# Fitting a nanobody to a HicB family antitoxin

How does a binder grip a surface where charged and greasy side chains lie side by side? Covering hydrocarbon is generally favorable, but stripping water from a charge is costly unless a partner replaces it. That is the problem on our target, a HicB family antitoxin from a type II toxin-antitoxin system.

Here is the target: MNDIVRRYTYRIQWSDEDGEYVATVLEFSGLSWLASNELEALQGLHMVVEETVKDLQEDGERVPTPINDKHYSGKFMLRITPEEHRRLALAAAEQHVSINRYAEMKLAEA

And here is the starting nanobody: QVQLVESGGGLVQVGGSLRLSCVVSGSISNFIRAGWYRQAPGKRREMVADISQIGKTKYAGSVKGRFTISRDNAKKTSYLQMNNVKPEDTGVYYCRLEAMGEYWGQGTQVTVSS

Predicted structure:
């Protein structure tokens, strides 16, 4: 198995609609594999992901970066409504912390 | 049990068009690649076109720009649209499916007449 293929994030779920296990991969939203057991579903998905990576490389196209390999600064911009902004400001003041600190505490609860 | 059934072959005039269909029957719903191959009498079977699960296509140089491969996942069907056909396109056309194994259809005859 190609090293990058093992670094992608895979999920296996039972599908009542299909009556089978469905393997999917976060980095390739259009890829899936269905099988009667979990191992076969994952094996089939690994094969199609490996083939897809080869196709992209042969064409000189960008191969998706595994979501776990991306760099996260911890900084990002949120656009919220004025009412949401007011609520955060009030709640933060009640807790005697900055808006940023209060938002951080709420995100950590998730 | 998996079966591939081609249809749409026949006689076509030079410069004309045909559309080949390949229906997958049985329990298989997955594929790695689906494709079309052809064989003229006395020659080796050659790749004509194939398509990956994400829709990336490959074509033989001799058919690029004239043939188009596509697929309909809901109908488990692949298509080969043949436009501007030439005498050298004559042969038996086979559909191929790569999944956990390799599957071939029985073939459909395409004959290009002048």

Numbering runs sequentially along each chain, with no antibody scheme. Everything said here about structure and binding comes from computer prediction, and none of it from the bench. Each step is compared with the baseline, the best design so far. We begin with a nanobody that the model cannot place reliably on the target.

## Step 1: Leucine in place of Gln53

With leucine in place of Gln53, in the binder's CDR2 loop, predicted affinity falls. A polar amide becomes a branched hydrocarbon, but neither design docks convincingly, so contacts cannot tell us why. We keep glutamine.

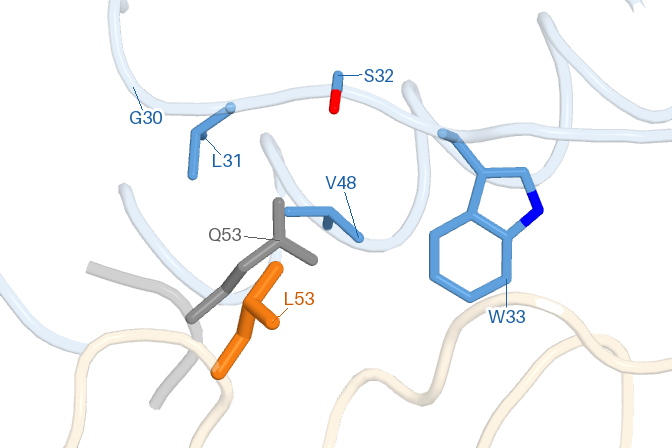
Leucine (orange) in place of binder Gln53 (gray), with target Gly30, Leu31, Ser32, Trp33 and Val48 (blue). In every panel, a dashed line is a polar contact in that particular model; the text follows the consensus of the predictions, so the two can differ.

## Step 2: Glycine in place of Asn30

Glycine in place of Asn30, in CDR1, gives a poorer predicted binder. The binding geometry stays uncertain. Removing the side chain may loosen the loop, and we leave the baseline alone.

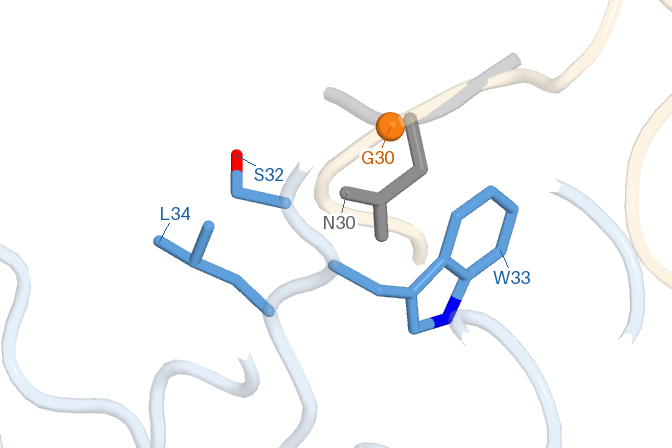
Glycine in place of binder Asn30, with target Ser32, Trp33 and Leu34.

## Step 3: Glutamate in place of Gln53, aspartate in place of Glu102

Now we put glutamate in place of Gln53 and, in CDR3, aspartate in place of Glu102, and predicted affinity falls. One substitution adds a negative charge while the other shortens an acidic side chain. With no dependable complex, we cannot divide the blame.

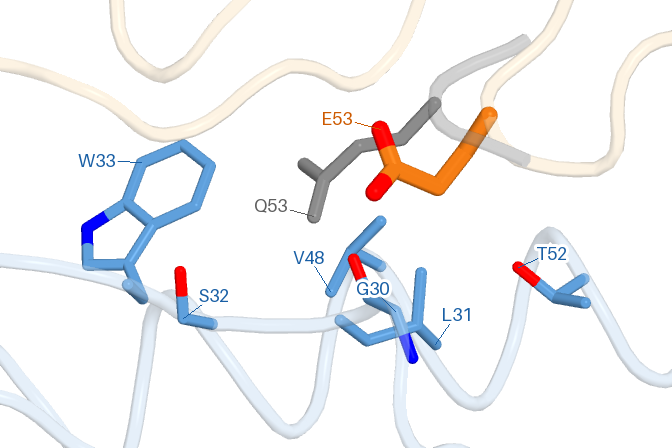
Glutamate in place of binder Gln53, with target residues including Leu31, Trp33, Val48 and Thr52.

## Step 4: Tryptophan in place of Gln53, valine in place of Ala99

With tryptophan in place of Gln53 and valine in place of CDR3's Ala99, the nanobody is less likely to bind, by the model. Both add hydrophobic bulk, yet its placement remains unresolved, and neither is kept.

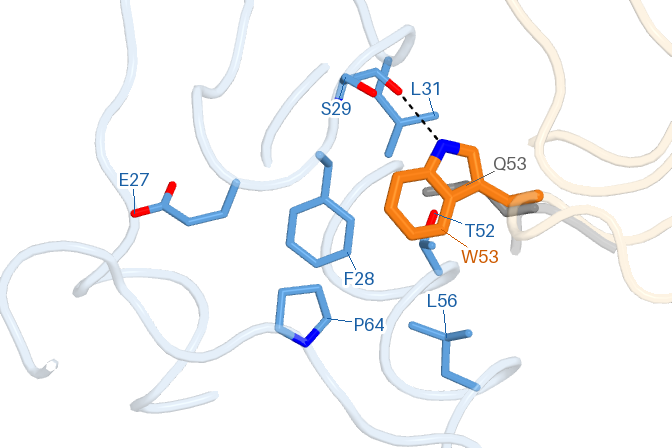
Tryptophan in place of binder Gln53, the old binder overlaid on the new pose, with target residues including Phe28, Leu31, Thr52 and Leu56.

## Step 5: Glutamate in place of Gln53

On its own, glutamate in place of Gln53 makes a poorer predicted binder. The two side chains have nearly the same shape, which points to the added charge or the lost hydrogen-bond donor, though we have no trustworthy contacts to check.

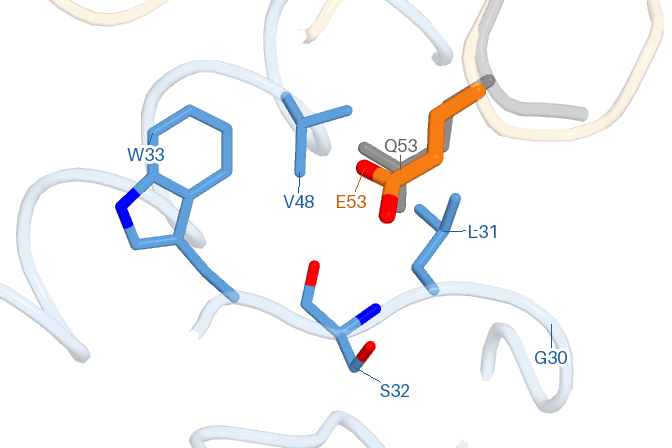
Glutamate in place of binder Gln53, with target Gly30, Leu31, Ser32, Trp33 and Val48.

## Step 6: Methionine in place of Ser29, threonine in place of Arg33, phenylalanine in place of Gln53

We combine methionine in place of Ser29, threonine in place of Arg33 and phenylalanine in place of Gln53, and predicted affinity falls. CDR1 loses a positive charge, and both it and CDR2 become greasier. No clear binding mode emerges to explain the result.

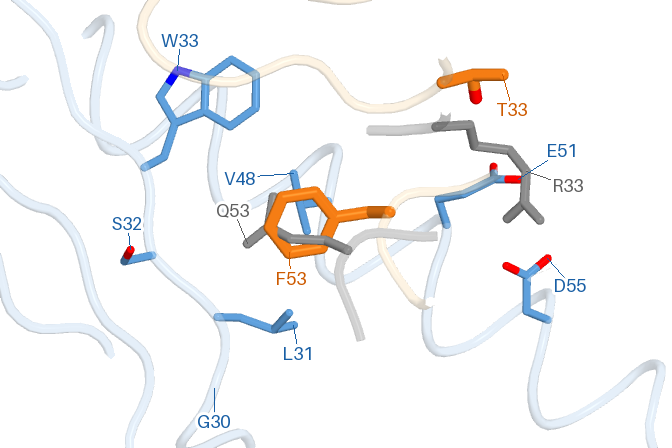
Phenylalanine in place of binder Gln53 and threonine in place of Arg33, with target residues including Leu31, Trp33, Glu51 and Asp55.

## Step 7: Threonine in place of Ile32

Threonine in place of Ile32, in CDR1, leaves the design less likely to bind, by the model. Threonine keeps the branching but is smaller and more polar. Lost hydrophobic surface may be the cost, although the docking is too uncertain to say.

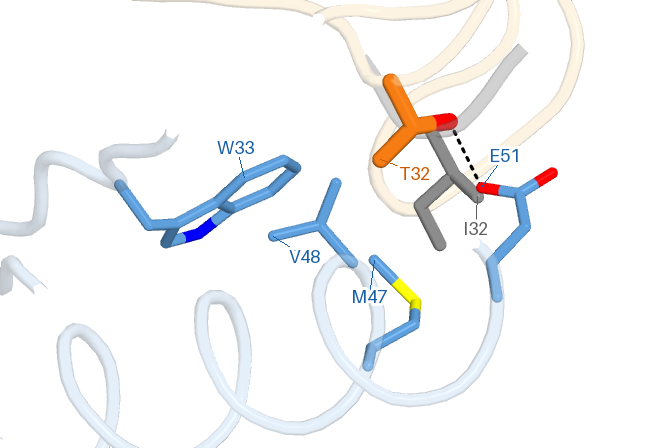
Threonine in place of binder Ile32, with target Trp33, Met47, Val48 and Glu51.

## Step 8: Glutamine in place of Asn30, alanine in place of Arg33, glycine in place of Ala99

Glutamine in place of Asn30, alanine in place of Arg33 and glycine in place of Ala99 together give a poorer predicted binder. An amide lengthens, a charge disappears and CDR3 gains flexibility. There is no reliable interface to interpret, and the starting design remains our baseline.

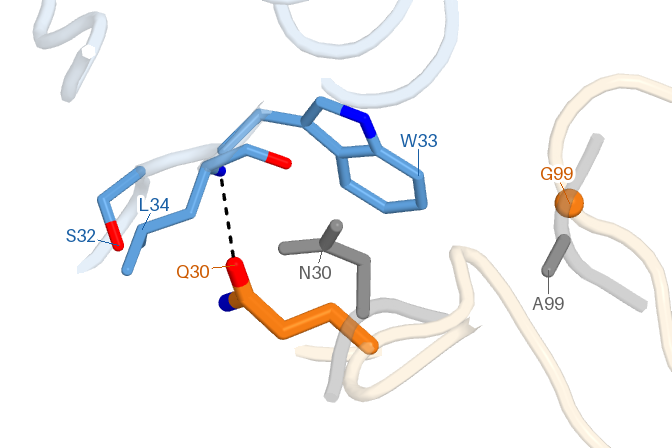
Glutamine in place of binder Asn30 and glycine in place of Ala99, with target Ser32, Trp33 and Leu34.

## Step 9: Arginine in place of Lys56

With arginine in place of Lys56, in CDR2, predicted affinity rises. The model now settles on a definite complex, in which Arg56 forms salt bridges with the target's Asp55, Asp59 and Glu61 and rests against its Leu56.

Notice that the charge hasn't changed. Arginine spreads it over a flat group with several hydrogen-bond donors, which probably suits a cluster of carboxylates better than lysine's single amine. This becomes the baseline.

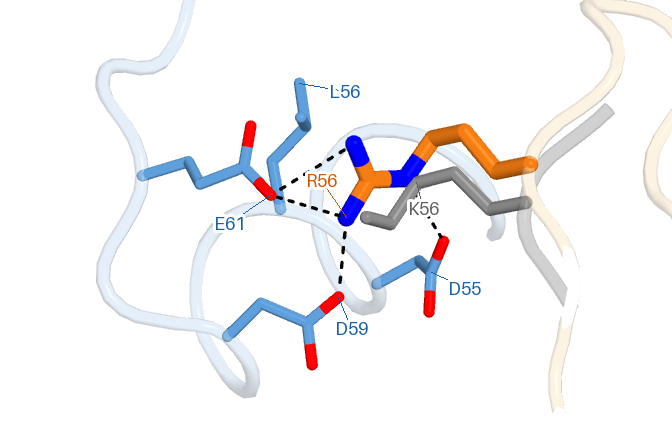
Arginine in place of binder Lys56, with target Asp55, Leu56, Asp59 and Glu61.

## Step 10: Leucine in place of Ile54

Leucine in place of Ile54, also in CDR2, yields a better predicted binder. Both isomers lie against the target's Gly30 and Leu31, and binder Arg56 loses its salt bridge to target Asp55, so the contacts don't explain the gain. Perhaps moving the branch point fits this target loop more comfortably. We carry leucine forward.

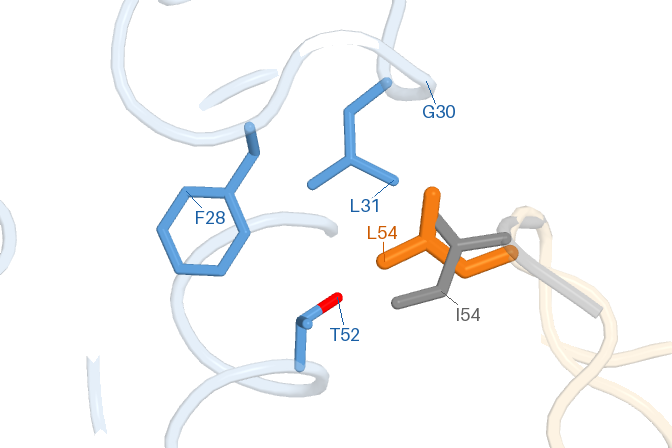
Leucine in place of binder Ile54, with target Phe28, Gly30, Leu31 and Thr52.

## Step 11: Leucine in place of Ser29, tyrosine in place of Ile32

In CDR1 we put leucine in place of Ser29 and tyrosine in place of Ile32, and predicted affinity falls sharply. In the baseline, Ser29 only grazes target Glu20 and Leu34, while Ile32 nestles among target Trp33, Met47, Val48 and Glu51. After the change, the model can no longer position the nanobody with confidence. Tyrosine may be too large for that space, but leucine could also be responsible. We drop both.

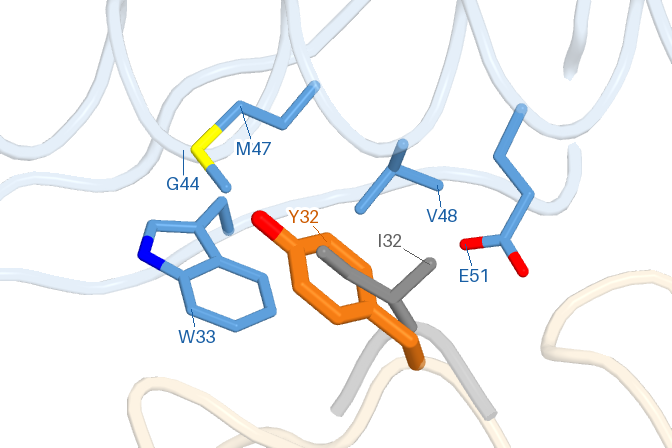
Tyrosine in place of binder Ile32, with target Trp33, Gly44, Met47, Val48 and Glu51.

## Step 12: Aspartate in place of Asn30, histidine in place of Arg33

With aspartate in place of Asn30 and histidine in place of Arg33, the design is far less likely to bind, by the model. The baseline's Asn30 leans on target Trp33 and Leu34 and hydrogen-bonds to the Leu34 backbone, while its Arg33 forms a salt bridge with target Asp55. The variant has no well-defined complex. Both substitutions shift CDR1 toward negative charge, plausibly a poor match for this acidic surface, and neither stays.

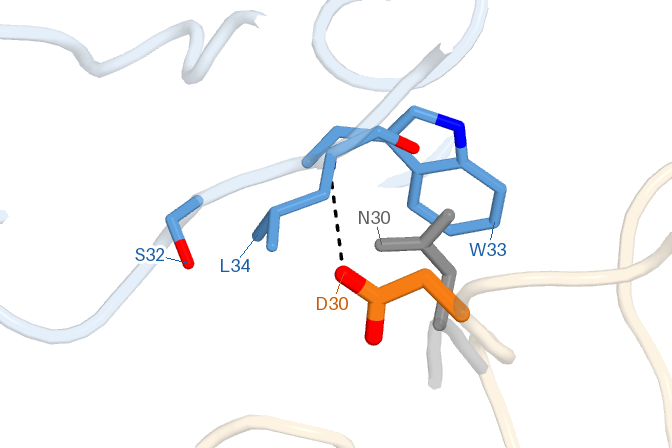
Aspartate in place of binder Asn30, with target Ser32, Trp33 and Leu34.

## Step 13: Histidine in place of Lys58, tryptophan in place of Met100

Histidine in place of Lys58 and tryptophan in place of Met100 give a better predicted binder. In CDR2, lysine's salt bridges to target Asp55 and Glu58 give way to a hydrogen bond from histidine to Asp55. Nearby, binder Arg56 regains its salt bridge to that aspartate and presses against it and target Leu56.

In CDR3, methionine touches target Trp33 and Met47; tryptophan keeps those and extends along the target helix to Glu40, Gln43 and Gly44. The broad ring probably buries more surface, but we cannot separate the two substitutions. Both join the baseline.

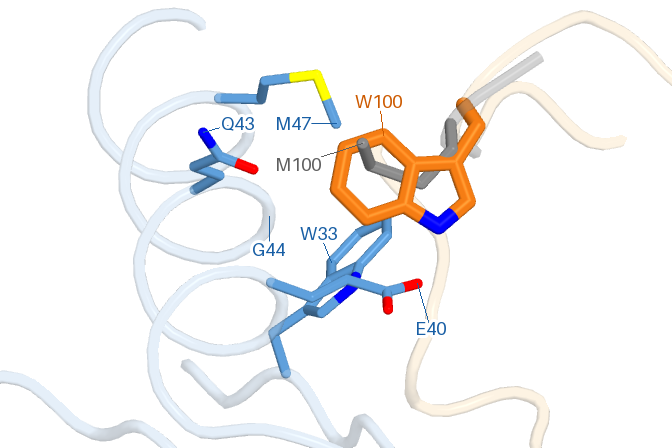
Tryptophan in place of binder Met100, with target Trp33, Glu40, Gln43, Gly44 and Met47.

## Step 14: Tryptophan in place of Phe31

With tryptophan in place of Phe31, in CDR1, predicted affinity falls. Either ring merely brushes target Trp33 and Val48. Binder Arg33 gains a salt bridge to target Glu51, and binder His58 a hydrogen bond to target Asp59, so the contacts leave the decline unexplained. The baseline stands.

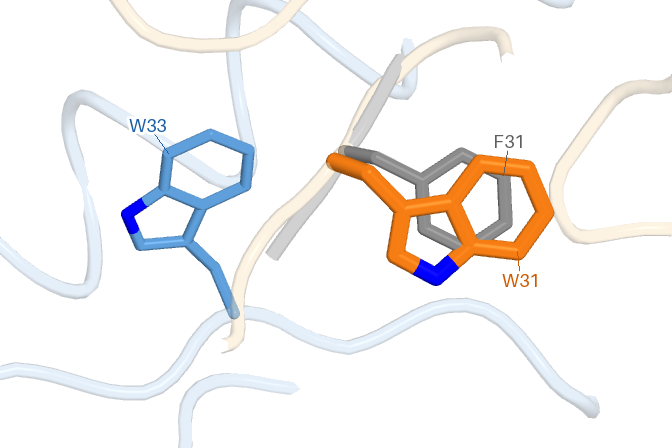
Tryptophan in place of binder Phe31, with target Trp33.

## Step 15: Serine in place of Asn30

Serine in place of Asn30 leaves predicted affinity essentially unchanged. Serine gives up packing against target Leu34 but keeps the hydrogen bond to its backbone and the contact with target Trp33. Elsewhere, binder Ser29 gains a hydrogen bond to target Glu20 and binder Arg33 a salt bridge to target Glu51, while binder His58 lets go of target Asp55. These changes may cancel, and we stay with the baseline.

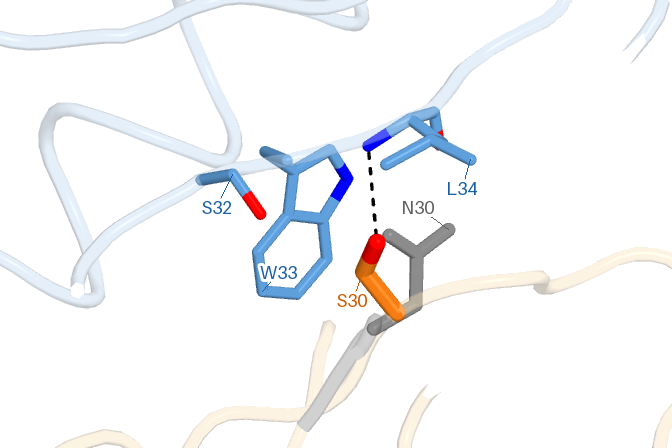
Serine in place of binder Asn30, with target Ser32, Trp33 and Leu34.

## Step 16: Serine in place of Asn30, tryptophan in place of Phe31, lysine in place of Glu98

We combine serine in place of Asn30, tryptophan in place of Phe31 and lysine in place of Glu98, and the design is more likely to bind, by the model. Serine again holds target Trp33 and the Leu34 backbone, binder Ser29 again reaches target Glu20, and the new tryptophan only skims target Trp33. In CDR3, Glu98 has no steady target partner, whereas Lys98 forms a salt bridge with target Glu51.

Since serine alone is neutral and tryptophan alone unfavorable, the charge reversal is a tempting explanation. But lysine is never tried alone, and the substitutions may interact. We keep all three.

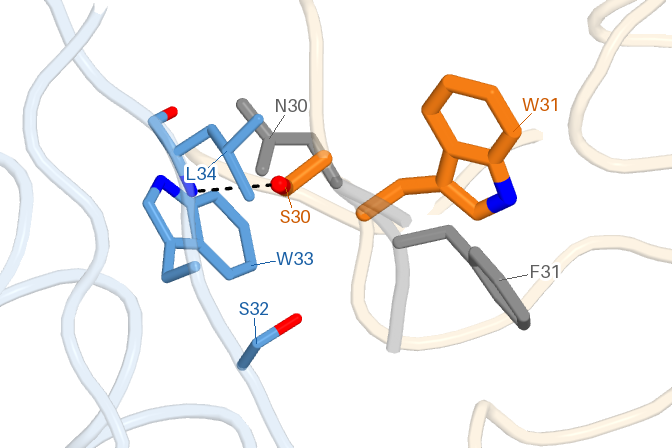
Serine in place of binder Asn30 and tryptophan in place of Phe31, with target Ser32, Trp33 and Leu34.

## The accumulated substitutions

Step 16 gives our best design, a far better predicted binder than the start. Its new residues are Ser30, Trp31, Leu54, Arg56, His58, Lys98 and Trp100.

Here is its sequence: QVQLVESGGGLVQVGGSLRLSCVVSGSISSWIRAGWYRQAPGKRREMVADISQLGRTHYAGSVKGRFTISRDNAKKTSYLQMNNVKPEDTGVYYCRLKAWGEYWGQGTQVTVSS

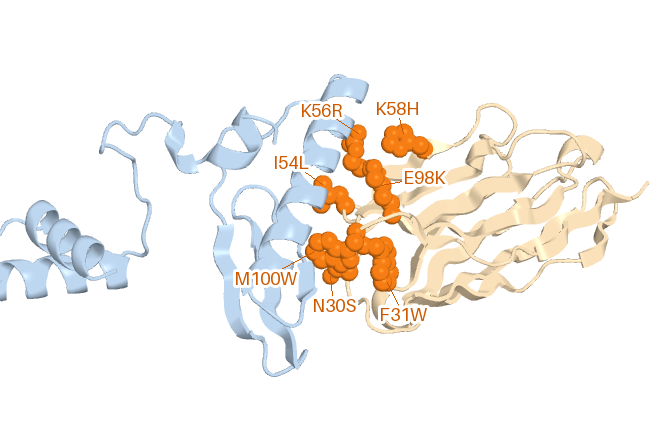
The whole final complex, with the target pale blue, the binder pale orange and side chains that differ from the start as orange spheres.

So what does this target want? The predictions favor positive charges and hydrogen bonds facing its acids: binder Arg56 at target Asp55, Asp59 and Glu61, binder His58 at Asp55, and binder Arg33 and Lys98 at target Glu51.

They also favor fitted hydrophobic side chains: binder Ile32 among target Trp33, Met47 and Val48, binder Leu54 against target Gly30 and Leu31, and binder Trp100 along the helix. Polar binder residues complete the interface, with Ser29 bonding to target Glu20, serine or asparagine at position 30 to the target's Leu34 backbone, and Gln53 to its Ser32 backbone.

The predictions discourage replacing binder Gln53 or putting glycine at position 30 or threonine at 32, though those lessons come from uncertain complexes. The largest predicted losses come from paired substitutions in CDR1, so avoid enlarging positions 29 and 32 together, or pushing that loop toward negative charge.